# Fitting an antibody to the helix and strand of an ACT domain

A helix rich in alanine gives an antibody little to grip, while a neighbouring strand presents polar backbone groups among greasy side chains. This site on a bacterial ACT domain-containing protein combined the two with a few charged residues, posing the problem of covering nonpolar surface without leaving polar groups unpaired.

Target sequence: IDPLLLGKVVTHGLAAAGRYLALRVILPDTPGGLASLLILVADAGANVIDVAHARTSPRLNMDEVEVHLQLATRGPEHATDVLARLAAAGYATSLMPDRWIE

Starting antibody Fv: VH: DVQLVESGGGLVQPGGSLRLSCTVSGITISDNHMTWVRQAPGKGLEYIGYINTKDQTYYADSVKGRFTISKDTSKNTVYLQMNSLRAEDTAVYYCARNDPRLLALDLWGQGTLVTVSS VL: DIQMTQSPSTLSASVGDRVTITCQSSQNDDERITASWYQQKPGKAPKLLIYWDDKLQSGVPSRFSGSGSGTEFTLTISSLQPDDFATYYCAGQSDPYLPTFGQGTKLEIK

In silico complex, binder last:
């Protein structure tokens, strides 16, 4: 089984069940910043499906980095709790589209 | 049980300044994401800006550089400092809580009217 | 930035009618937009009805419902009551901080 195809099937299934959460997070480009974010996500009980890192977004200041998170959650209420915890910790977050749209 | 009460509105000349207050009870502003929304007479709602739990602020382009949001946690009060006022700033100004769990404005004050006129 | 286009601008209806109001968001490849709906009566602050596309706020009658996904969102009132004649606004946002409001729909008694 192609690993890329299997990942798409799993993500689509999670999205249909309301268990998929895709986020953009803006971080200071400092040591340990990503690790701190991922600890908070783990403490919130979400599983990380994927992490992608992008420095070249036009929204970023020079000392910032954009991280894309794909998370598996227990359901829609858990997904909103994860988002609220990130907001309460002061992370600049936004929702990203489901990769399976279209 | 939760109340947001705006005050400080009134009549002001173009180019003038005015400070609005939003006094909050039932929730703690240091734990909440507080926003300002305005509504010109007979018009729709326009988002102004916010101050979040880490004192980070954001402003709509229409007011950026002229308006400043701040807070005094000892008085549980959020402020909107409005400078270089223009006629198009005439509106009812609401404070509101943006709840990140809802992605929505679930608590609103009753508003205070600001009129900018010669 | 997100743009929300609400229709119709004015809607005339009778008590007991089923009405539907729509909002169309601008397309953005980078953002997932969620919708919220507000009711405003003259001289009063807006009141949240629907959040996260289709979730009913506490204390809001069950005749109100929301639906939609992607770029199109709807508010439905299944059987209008006299108290429902008001102006309705949608808002769209993708982060916990920045709603963008539609232009509003005035629901008038016929």
């Amino acid at each position: 089984i192609d690993p890329l195809l299997l990942g798409k099937v799993v993500t689509h299934g999670l999205a249909a069940a309301g268990r998929y959460l895709a986020l953009r997070v803006i971080l200071p480009d400092t040591p340990g910043g990503l690790a701190s974010l991922l600890i908070l996500v783990a403490d919130a009980g979400a599983n990380v499906i994927d992490v992608a890192h992008a420095r070249t977004s036009p929204r970023l200041n020079m000392d910032e980095v954009e991280v894309h998170l794909q998370l598996a959650t227990r359901g829609p209420e858990h997904a909103t709790d994860v988002l609220a915890r990130l907001a309460a910790a002061g992370y600049a977050t936004s929702l990203m589209p489901d990769r399976w749209i279209e | 049980d939760v109340q947001l009460v705006e005050s400080g509105g009134g009549l002001v000349q173009p180019g003038g300044s005015l400070r609005l207050s939003c006094t909050v009870s039932g929730i703690t502003i240091s734990d909440n994401h507080m926003t300002w929304v305005r509504q010109a007479p007979g018009k729709g709602l326009e988002y102004i800006g916010y101050i979040n739990t880490k004192d980070q602020t954001y402003y709509a382009d229409s007011v950026k550089g002229r308006f400043t949001i701040s807070k005094d946690t000892s008085k549980n009060t959020v402020y909107l400092q409005m400078n270089s006022l223009r006629a198009e700033d005439t509106a009812v100004y609401y404070c509101a809580r943006n709840d990140p769990r809802l992605l929505a404005l679930d608590l609103w004050g009753q508003g205070t009217l600001v009129t900018v006129s010669s | 930035d997100i743009q929300m286009t609400q229709s119709p601008s004015t809607l005339s209806a009778s008590v007991g009618d089923r009405v539907t109001i729509t909002c169309q968001s601008s397309q953005n490849d980078d953002e997932r937009i969620t919708a919220s709906w507000y009711q405003q009566k003259p001289g009063k602050a807006p009141k949240l009805l629907i959040y996260w596309d289709d979730k009913l706020q506490s204390g809001v009658p069950s005749r109100f419902s929301g639906s939609g996904s992607g770029t199109e969102f709807t508010l439905t009132i299944s059987s209008l009551q006299p108290d429902d004649f008001a102006t309705y606004y949608c808002a769209g946002q993708s982060d916990p901080y920045l709603p963008t409001f539609g232009q509003g729909t005035k629901l008038e008694i016929k």

All structures and binding effects described here were computed, not measured. Numbering runs sequentially along each chain; antibody residues are marked VH or VL, and unmarked residues belong to the target. Each mutant was built on and compared with the current lead, initially the starting design.

## VL D95W and Y97R

The CDR-L3 mutations VL D95W and Y97R came out far behind in the prediction. VL Asp95 had rested against target Ser94, while VL Tyr97 had covered Ala87 and hydrogen-bonded to its backbone. The mutant could not be placed reliably, leaving the role of each bulky replacement unclear.

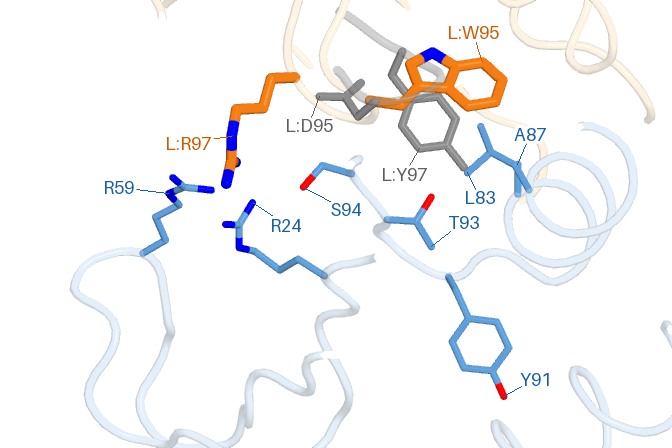
VL D95W and Y97R overlaid on the lead's pose near Ala87 and Ser94, with old side chains gray, new ones orange and target residues blue. Throughout, dashed lines are the polar contacts of just the one model drawn; the description keeps to bonds found in a majority of the models.

## VH L103M with VL R32G and S94G

Combining VH L103M with VL R32G and S94G underperformed badly in silico. VH Leu103 had touched Leu83, and VL Arg32 and VL Ser94 had each formed a backbone-to-backbone hydrogen bond with Leu95. No dependable pose emerged. Glycine can make such bonds, but its flexibility may have loosened the loops presenting them.

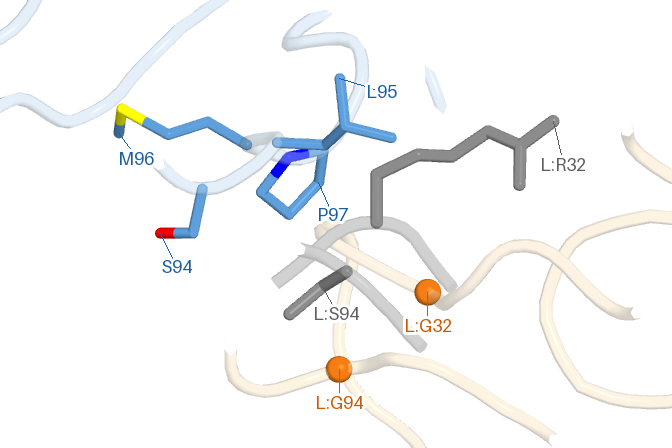
VL R32G and S94G overlaid on the lead's pose beside Leu95 and Met96.

## VH T53M and R101W with VL R32S

The mutant carrying VH T53M, VH R101W and VL R32S was far inferior by the score. In CDR-H3, VH Arg101 had lain along Thr80, Asp81 and Ala84, forming a salt bridge to Asp81 that tryptophan cannot make. VL Arg32 had covered Leu95 and Met96. Either loss could have mattered, but the new pose was too uncertain to tell.

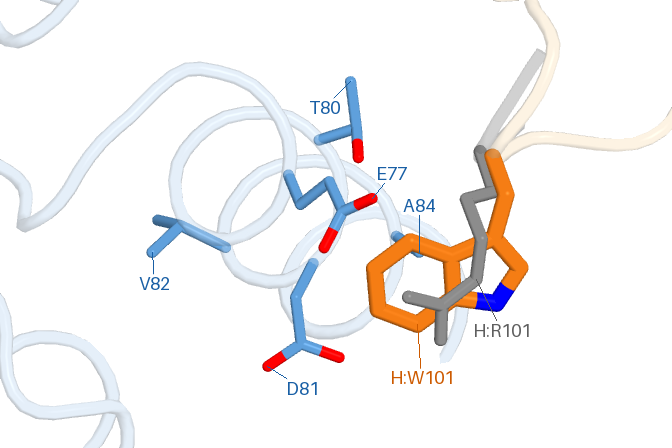
VH R101W overlaid on the lead's pose near Thr80, Asp81 and Ala84.

## VH T53R with VL D29R and R32F

Together, VH T53R, VL D29R and VL R32F fell far behind in the prediction, with no trustworthy pose. VH Thr53 had only grazed Ala87 and Ala88, as VL Asp29 had Pro97. Losing the more engaged VL Arg32 was a plausible cause, though the new arginines could also have interfered.

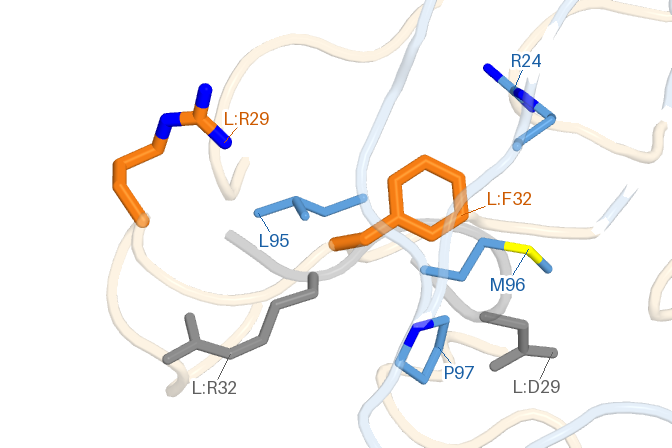
VL R32F and D29R with Arg24, Leu95, Met96 and Pro97.

## VH T53M with VL Y97I

Pairing VH T53M with VL Y97I came out about level in the prediction and was not kept. The pose shifted: VH Met53 settled on Ala87 and Ala88, and VL Ile97 met Ile26 and Arg59 instead of Ala87.

The Asp81 salt bridge disappeared, as did the backbone hydrogen bonds from VL Asp30 to Arg24 and VL Arg32 to Leu95. In apparent compensation, VH Asn52 bonded to the Gly90 backbone, VH Leu103 reached target Ser94, and VL Asp1 paired with Arg59.

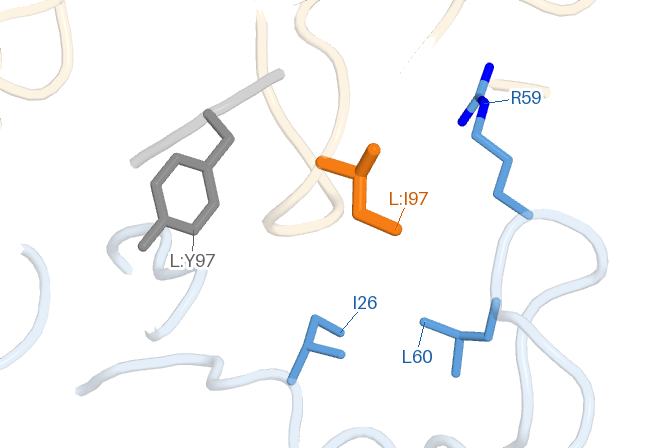
VL Y97I near Ile26, Arg59 and Leu60, with the old binder overlaid on the new pose.

## VL D95N and Y97Q

VL D95N and Y97Q made little difference by the score, so the current lead stayed. VL Asn95 kept the contact with target Ser94 without a charge, while VL Gln97 lost the tyrosine's hold on Ala87. Neither the acid nor the aromatic ring seemed essential.

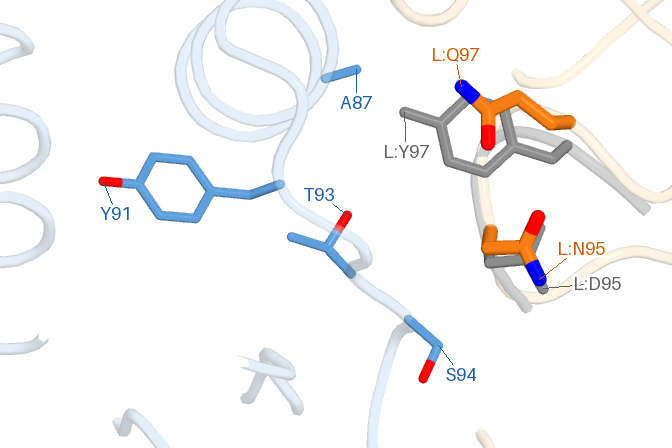
VL Y97Q and D95N beside target Ala87, Tyr91, Thr93 and Ser94.

## VL D30L and E31L

In CDR-L1, VL D30L and E31L roughly tied with the current lead in silico and were set aside. VL Leu30 touched Thr56 in place of a backbone hydrogen bond to Arg24. VL Leu31 gave up a salt bridge to Arg59 and only skimmed the target. These polar links may have added little, as often happens where water competes for them.

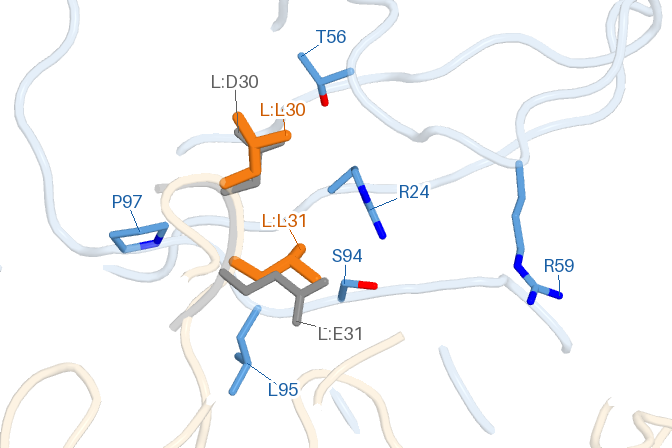
VL D30L and E31L near Arg24, Thr56 and Arg59.

## VL D30K and S94R

With VL D30K and S94R, the design was markedly inferior by the score. The original residues had bonded through their backbones to Arg24 and Leu95, respectively, and no reliable pose replaced that arrangement. Added positive charge near Arg24 and Arg59 may have been repelled, or the longer side chains may have crowded the site.

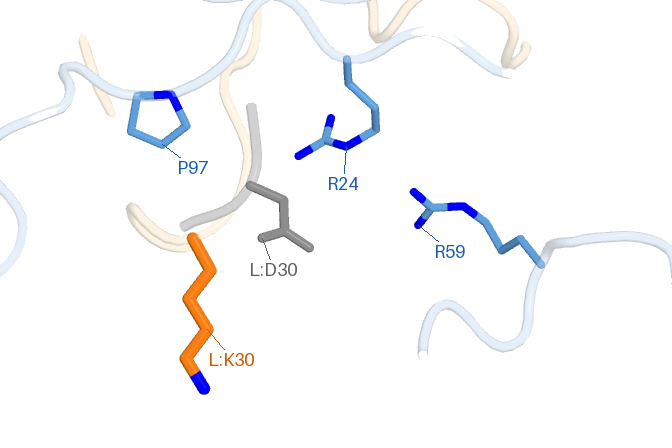
VL D30K with Arg24, Arg59 and Pro97.

## VH L103D with VL D95I

VH L103D plus VL D95I underperformed severely in silico. The old side chains had contacted target Leu83 and Ser94, respectively, while the mutant had no convincing placement. Burying a carboxylate against leucine would be costly, although its effect was not separated from the isoleucine's.

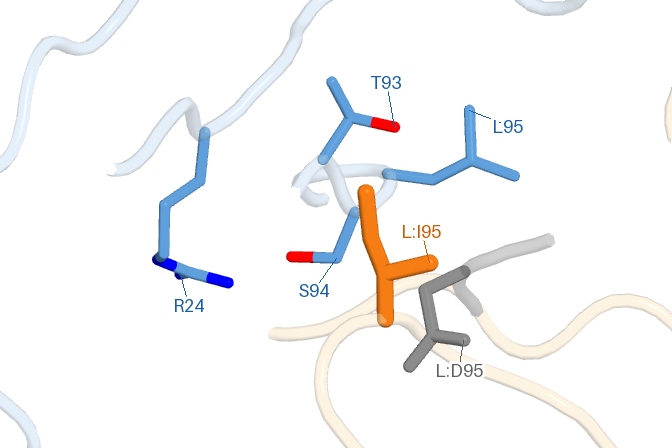
VL D95I overlaid on the lead's pose near target Thr93, Ser94 and Leu95.

## VH P100F and L103N

The CDR-H3 mutations VH P100F and L103N finished about even in the prediction and were not adopted. VH Phe100 added Ala88 to proline's contacts with Ala84 and Ala87, but VH Asn103 let go of Leu83. VL Trp52 also lost Thr80, VL Ser94 its bond to Leu95, and VL Asp95 its contact with target Ser94. Wider coverage of the alanines may have offset these losses.

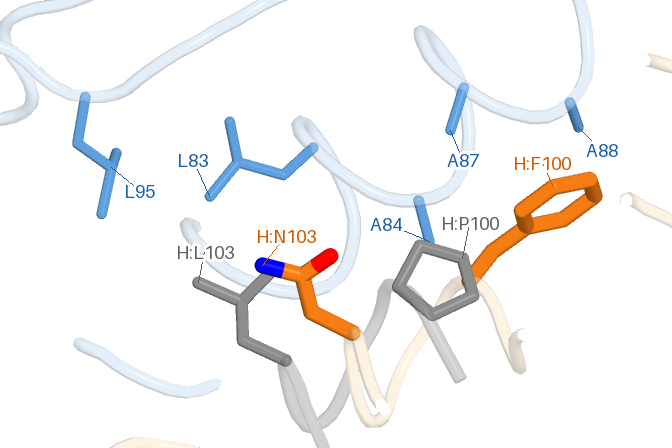
VH P100F and L103N beside Leu83, Ala84, Ala87 and Ala88.

## VH R101K with VL D29I and D95N

The combination of VH R101K, VL D29I and VL D95N came out behind in the prediction. VH Lys101 retained Ala84 but lost Thr80 and the Asp81 salt bridge, and VH Leu103 slipped off Leu83. Contacts at both VL positions were unchanged, suggesting that this combination suffered from a looser fit to the helix.

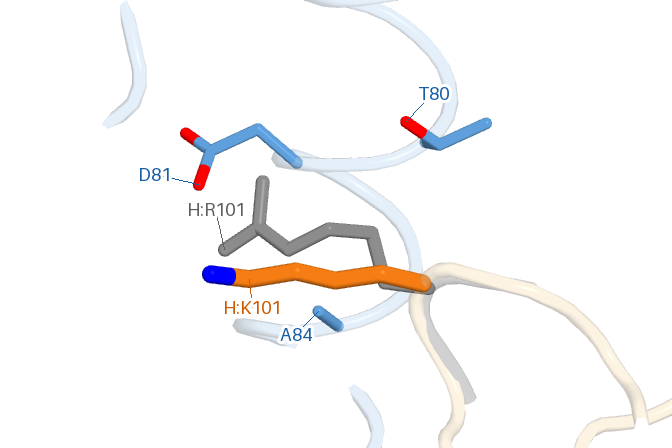
VH R101K with Thr80, Asp81 and Ala84.

## VL D30E and R32N

VL D30E and R32N proved far inferior by the score. The original pair had engaged Arg24, Leu95 and Met96, whereas the mutant could not be positioned with confidence. Since VL position 30 had accepted leucine, suspicion fell more on the loss of VL Arg32, whose long side chain offers packing surface that asparagine lacks.

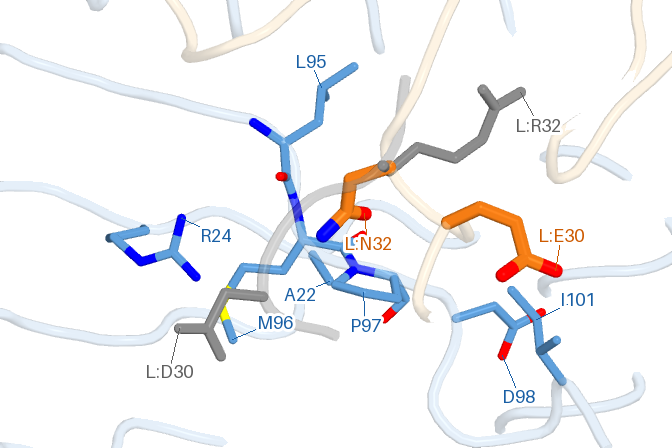
VL R32N and D30E overlaid on the lead's pose near Arg24, Leu95 and Met96.

## VH P100A and L103F

VH P100A and L103F outperformed the current lead in silico, and both were carried forward. VH Phe103 kept leucine's contact with Leu83 and also reached Leu95, spanning helix and strand. VH Ala100 only brushed Ala84 and Ala87, where proline had sat snugly. The aromatic ring's wider hydrophobic reach was the likelier benefit, though removing proline could also have let the loop adjust.

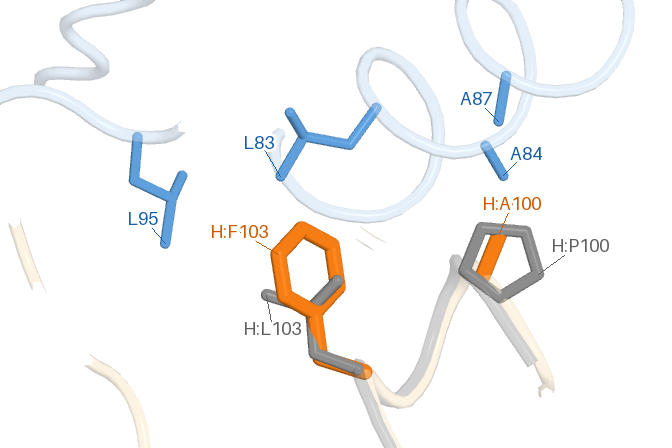
VH P100A and L103F beside Leu83, Ala84, Ala87 and Leu95.

## VH H33A, T53P and R101K

Adding VH H33A, T53P and R101K came out ahead in the prediction, making this mutant the current lead. VH position 33, in CDR-H1, had no stable target contact before or after, and VH Pro53 merely grazed Ala88. This time VH Lys101 preserved arginine's contacts, including the Asp81 salt bridge.

In CDR-H2, VH Gln56 newly leaned on Gly90 and hydrogen-bonded to its backbone, while VL Asp95 eased away from target Ser94. The gain may have come from reshaped loops, but no single mutation could be credited.

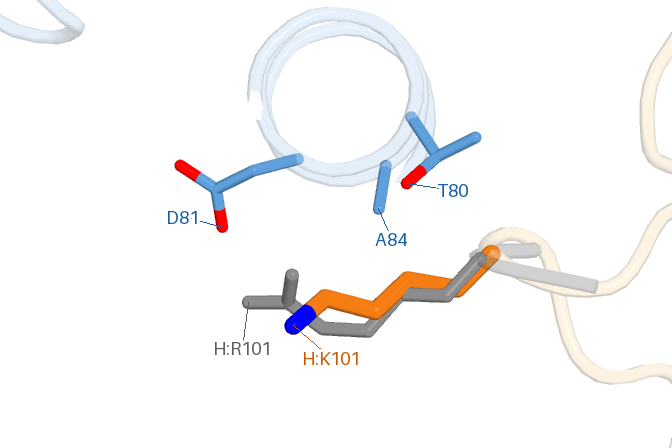
VH R101K next to Thr80, Asp81 and Ala84.

## VH K101W with VL S94Y

VH K101W with VL S94Y greatly underperformed in silico and gave no reliable pose. Tryptophan removed the charge that had paired with Asp81, and tyrosine put a large ring where serine had bonded to the Leu95 backbone. Crowding at either position was plausible.

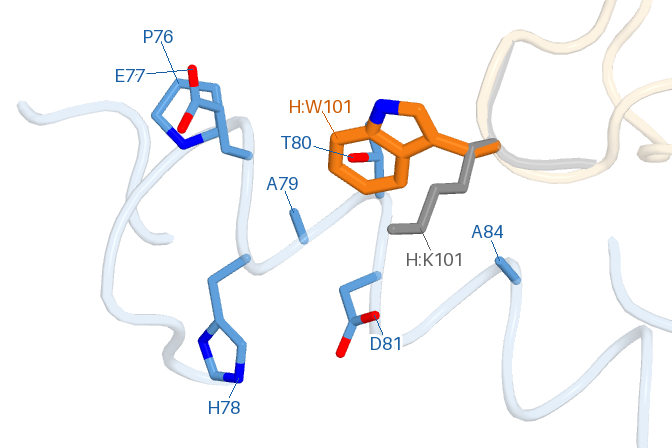
VH K101W overlaid on the lead's pose near Thr80, Asp81 and Ala84.

## VH N52D with VL E31D and S94V

A mutant bearing VH N52D, VL E31D and VL S94V was inferior by the score. Yet VL Asp31 formed a salt bridge with Arg24, which glutamate had only brushed. VL Val94 kept the Leu95 backbone bond and, along with VL Asp95, gained contact with target Ser94. VH position 52 still just skimmed Gly90. These contacts did not explain the decline.

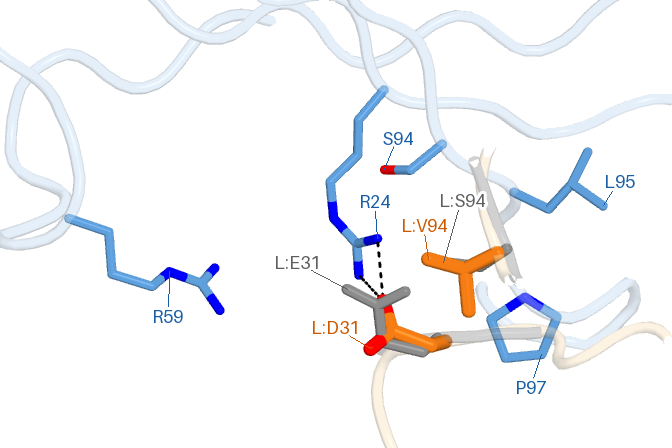
VL S94V and E31D with target Arg24, Ser94 and Leu95.

## VH Q56N with VL D95S and P96R

VH Q56N, VL D95S and VL P96R landed far behind in the prediction, without a credible pose. The shorter asparagine may have failed to reach Gly90, and arginine replaced a compact, rigid proline that had sat on Ala87. VL Asp95 had made only glancing contacts, so its loss seemed a less likely cause.

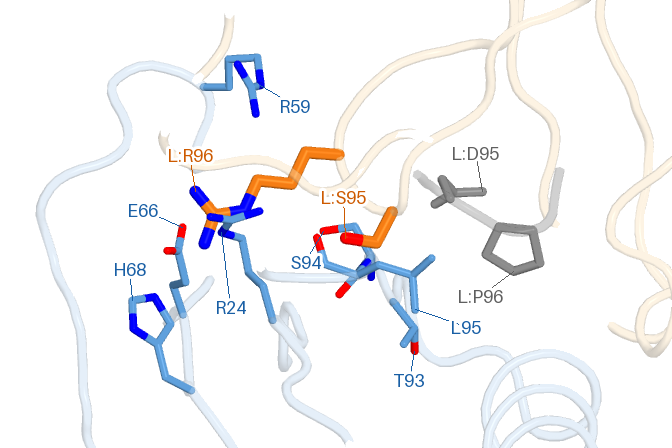
VL P96R and D95S overlaid on the lead's pose near target Arg24, Thr93, Ser94 and Leu95.

## The design with VH H33A, T53P, P100A, R101K and L103F

The best design carried these five VH mutations and an unchanged VL. It came out far ahead of the start in the prediction, with an interface modelled at moderate confidence.

Final sequence: VH: DVQLVESGGGLVQPGGSLRLSCTVSGITISDNAMTWVRQAPGKGLEYIGYINPKDQTYYADSVKGRFTISKDTSKNTVYLQMNSLRAEDTAVYYCARNDAKLFALDLWGQGTLVTVSS VL: DIQMTQSPSTLSASVGDRVTITCQSSQNDDERITASWYQQKPGKAPKLLIYWDDKLQSGVPSRFSGSGSGTEFTLTISSLQPDDFATYYCAGQSDPYLPTFGQGTKLEIK

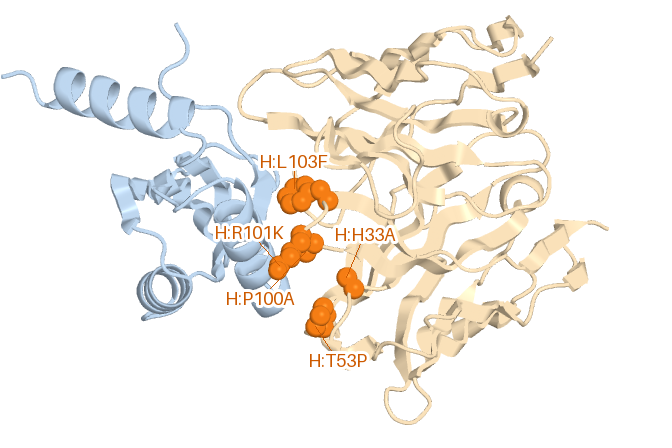
The final complex, with the target pale blue, the binder pale orange and side chains that differ from the start as orange spheres.

## What this target wanted

The predictions favored aromatic cover for Leu83 and Leu95, supplied by VH Phe103 and VL Trp52, and a lysine or arginine at VH 101 placed to reach Asp81. Compact VH Ala100 and VL Pro96 met Ala84 and Ala87, although VH 100 also accepted phenylalanine. Toward the helix end, VH Lys54 rested on Ala89 and the amide of VH Gln56 reached the Gly90 backbone.

Along the strand, the favored arrangement had VL Arg32 and VL Ser94 pairing with the Leu95 backbone, with the arginine also covering Met96. Every mutant that replaced either fell behind, though always alongside other mutations. VL positions 30, 31, 95 and 97 tolerated some substitutions without gain.

With the same caveat about combined mutations, the predictions argued against tryptophan at VH 101, an acid at VH 103, and extra positive charge in the VL loops near Arg24 and Arg59.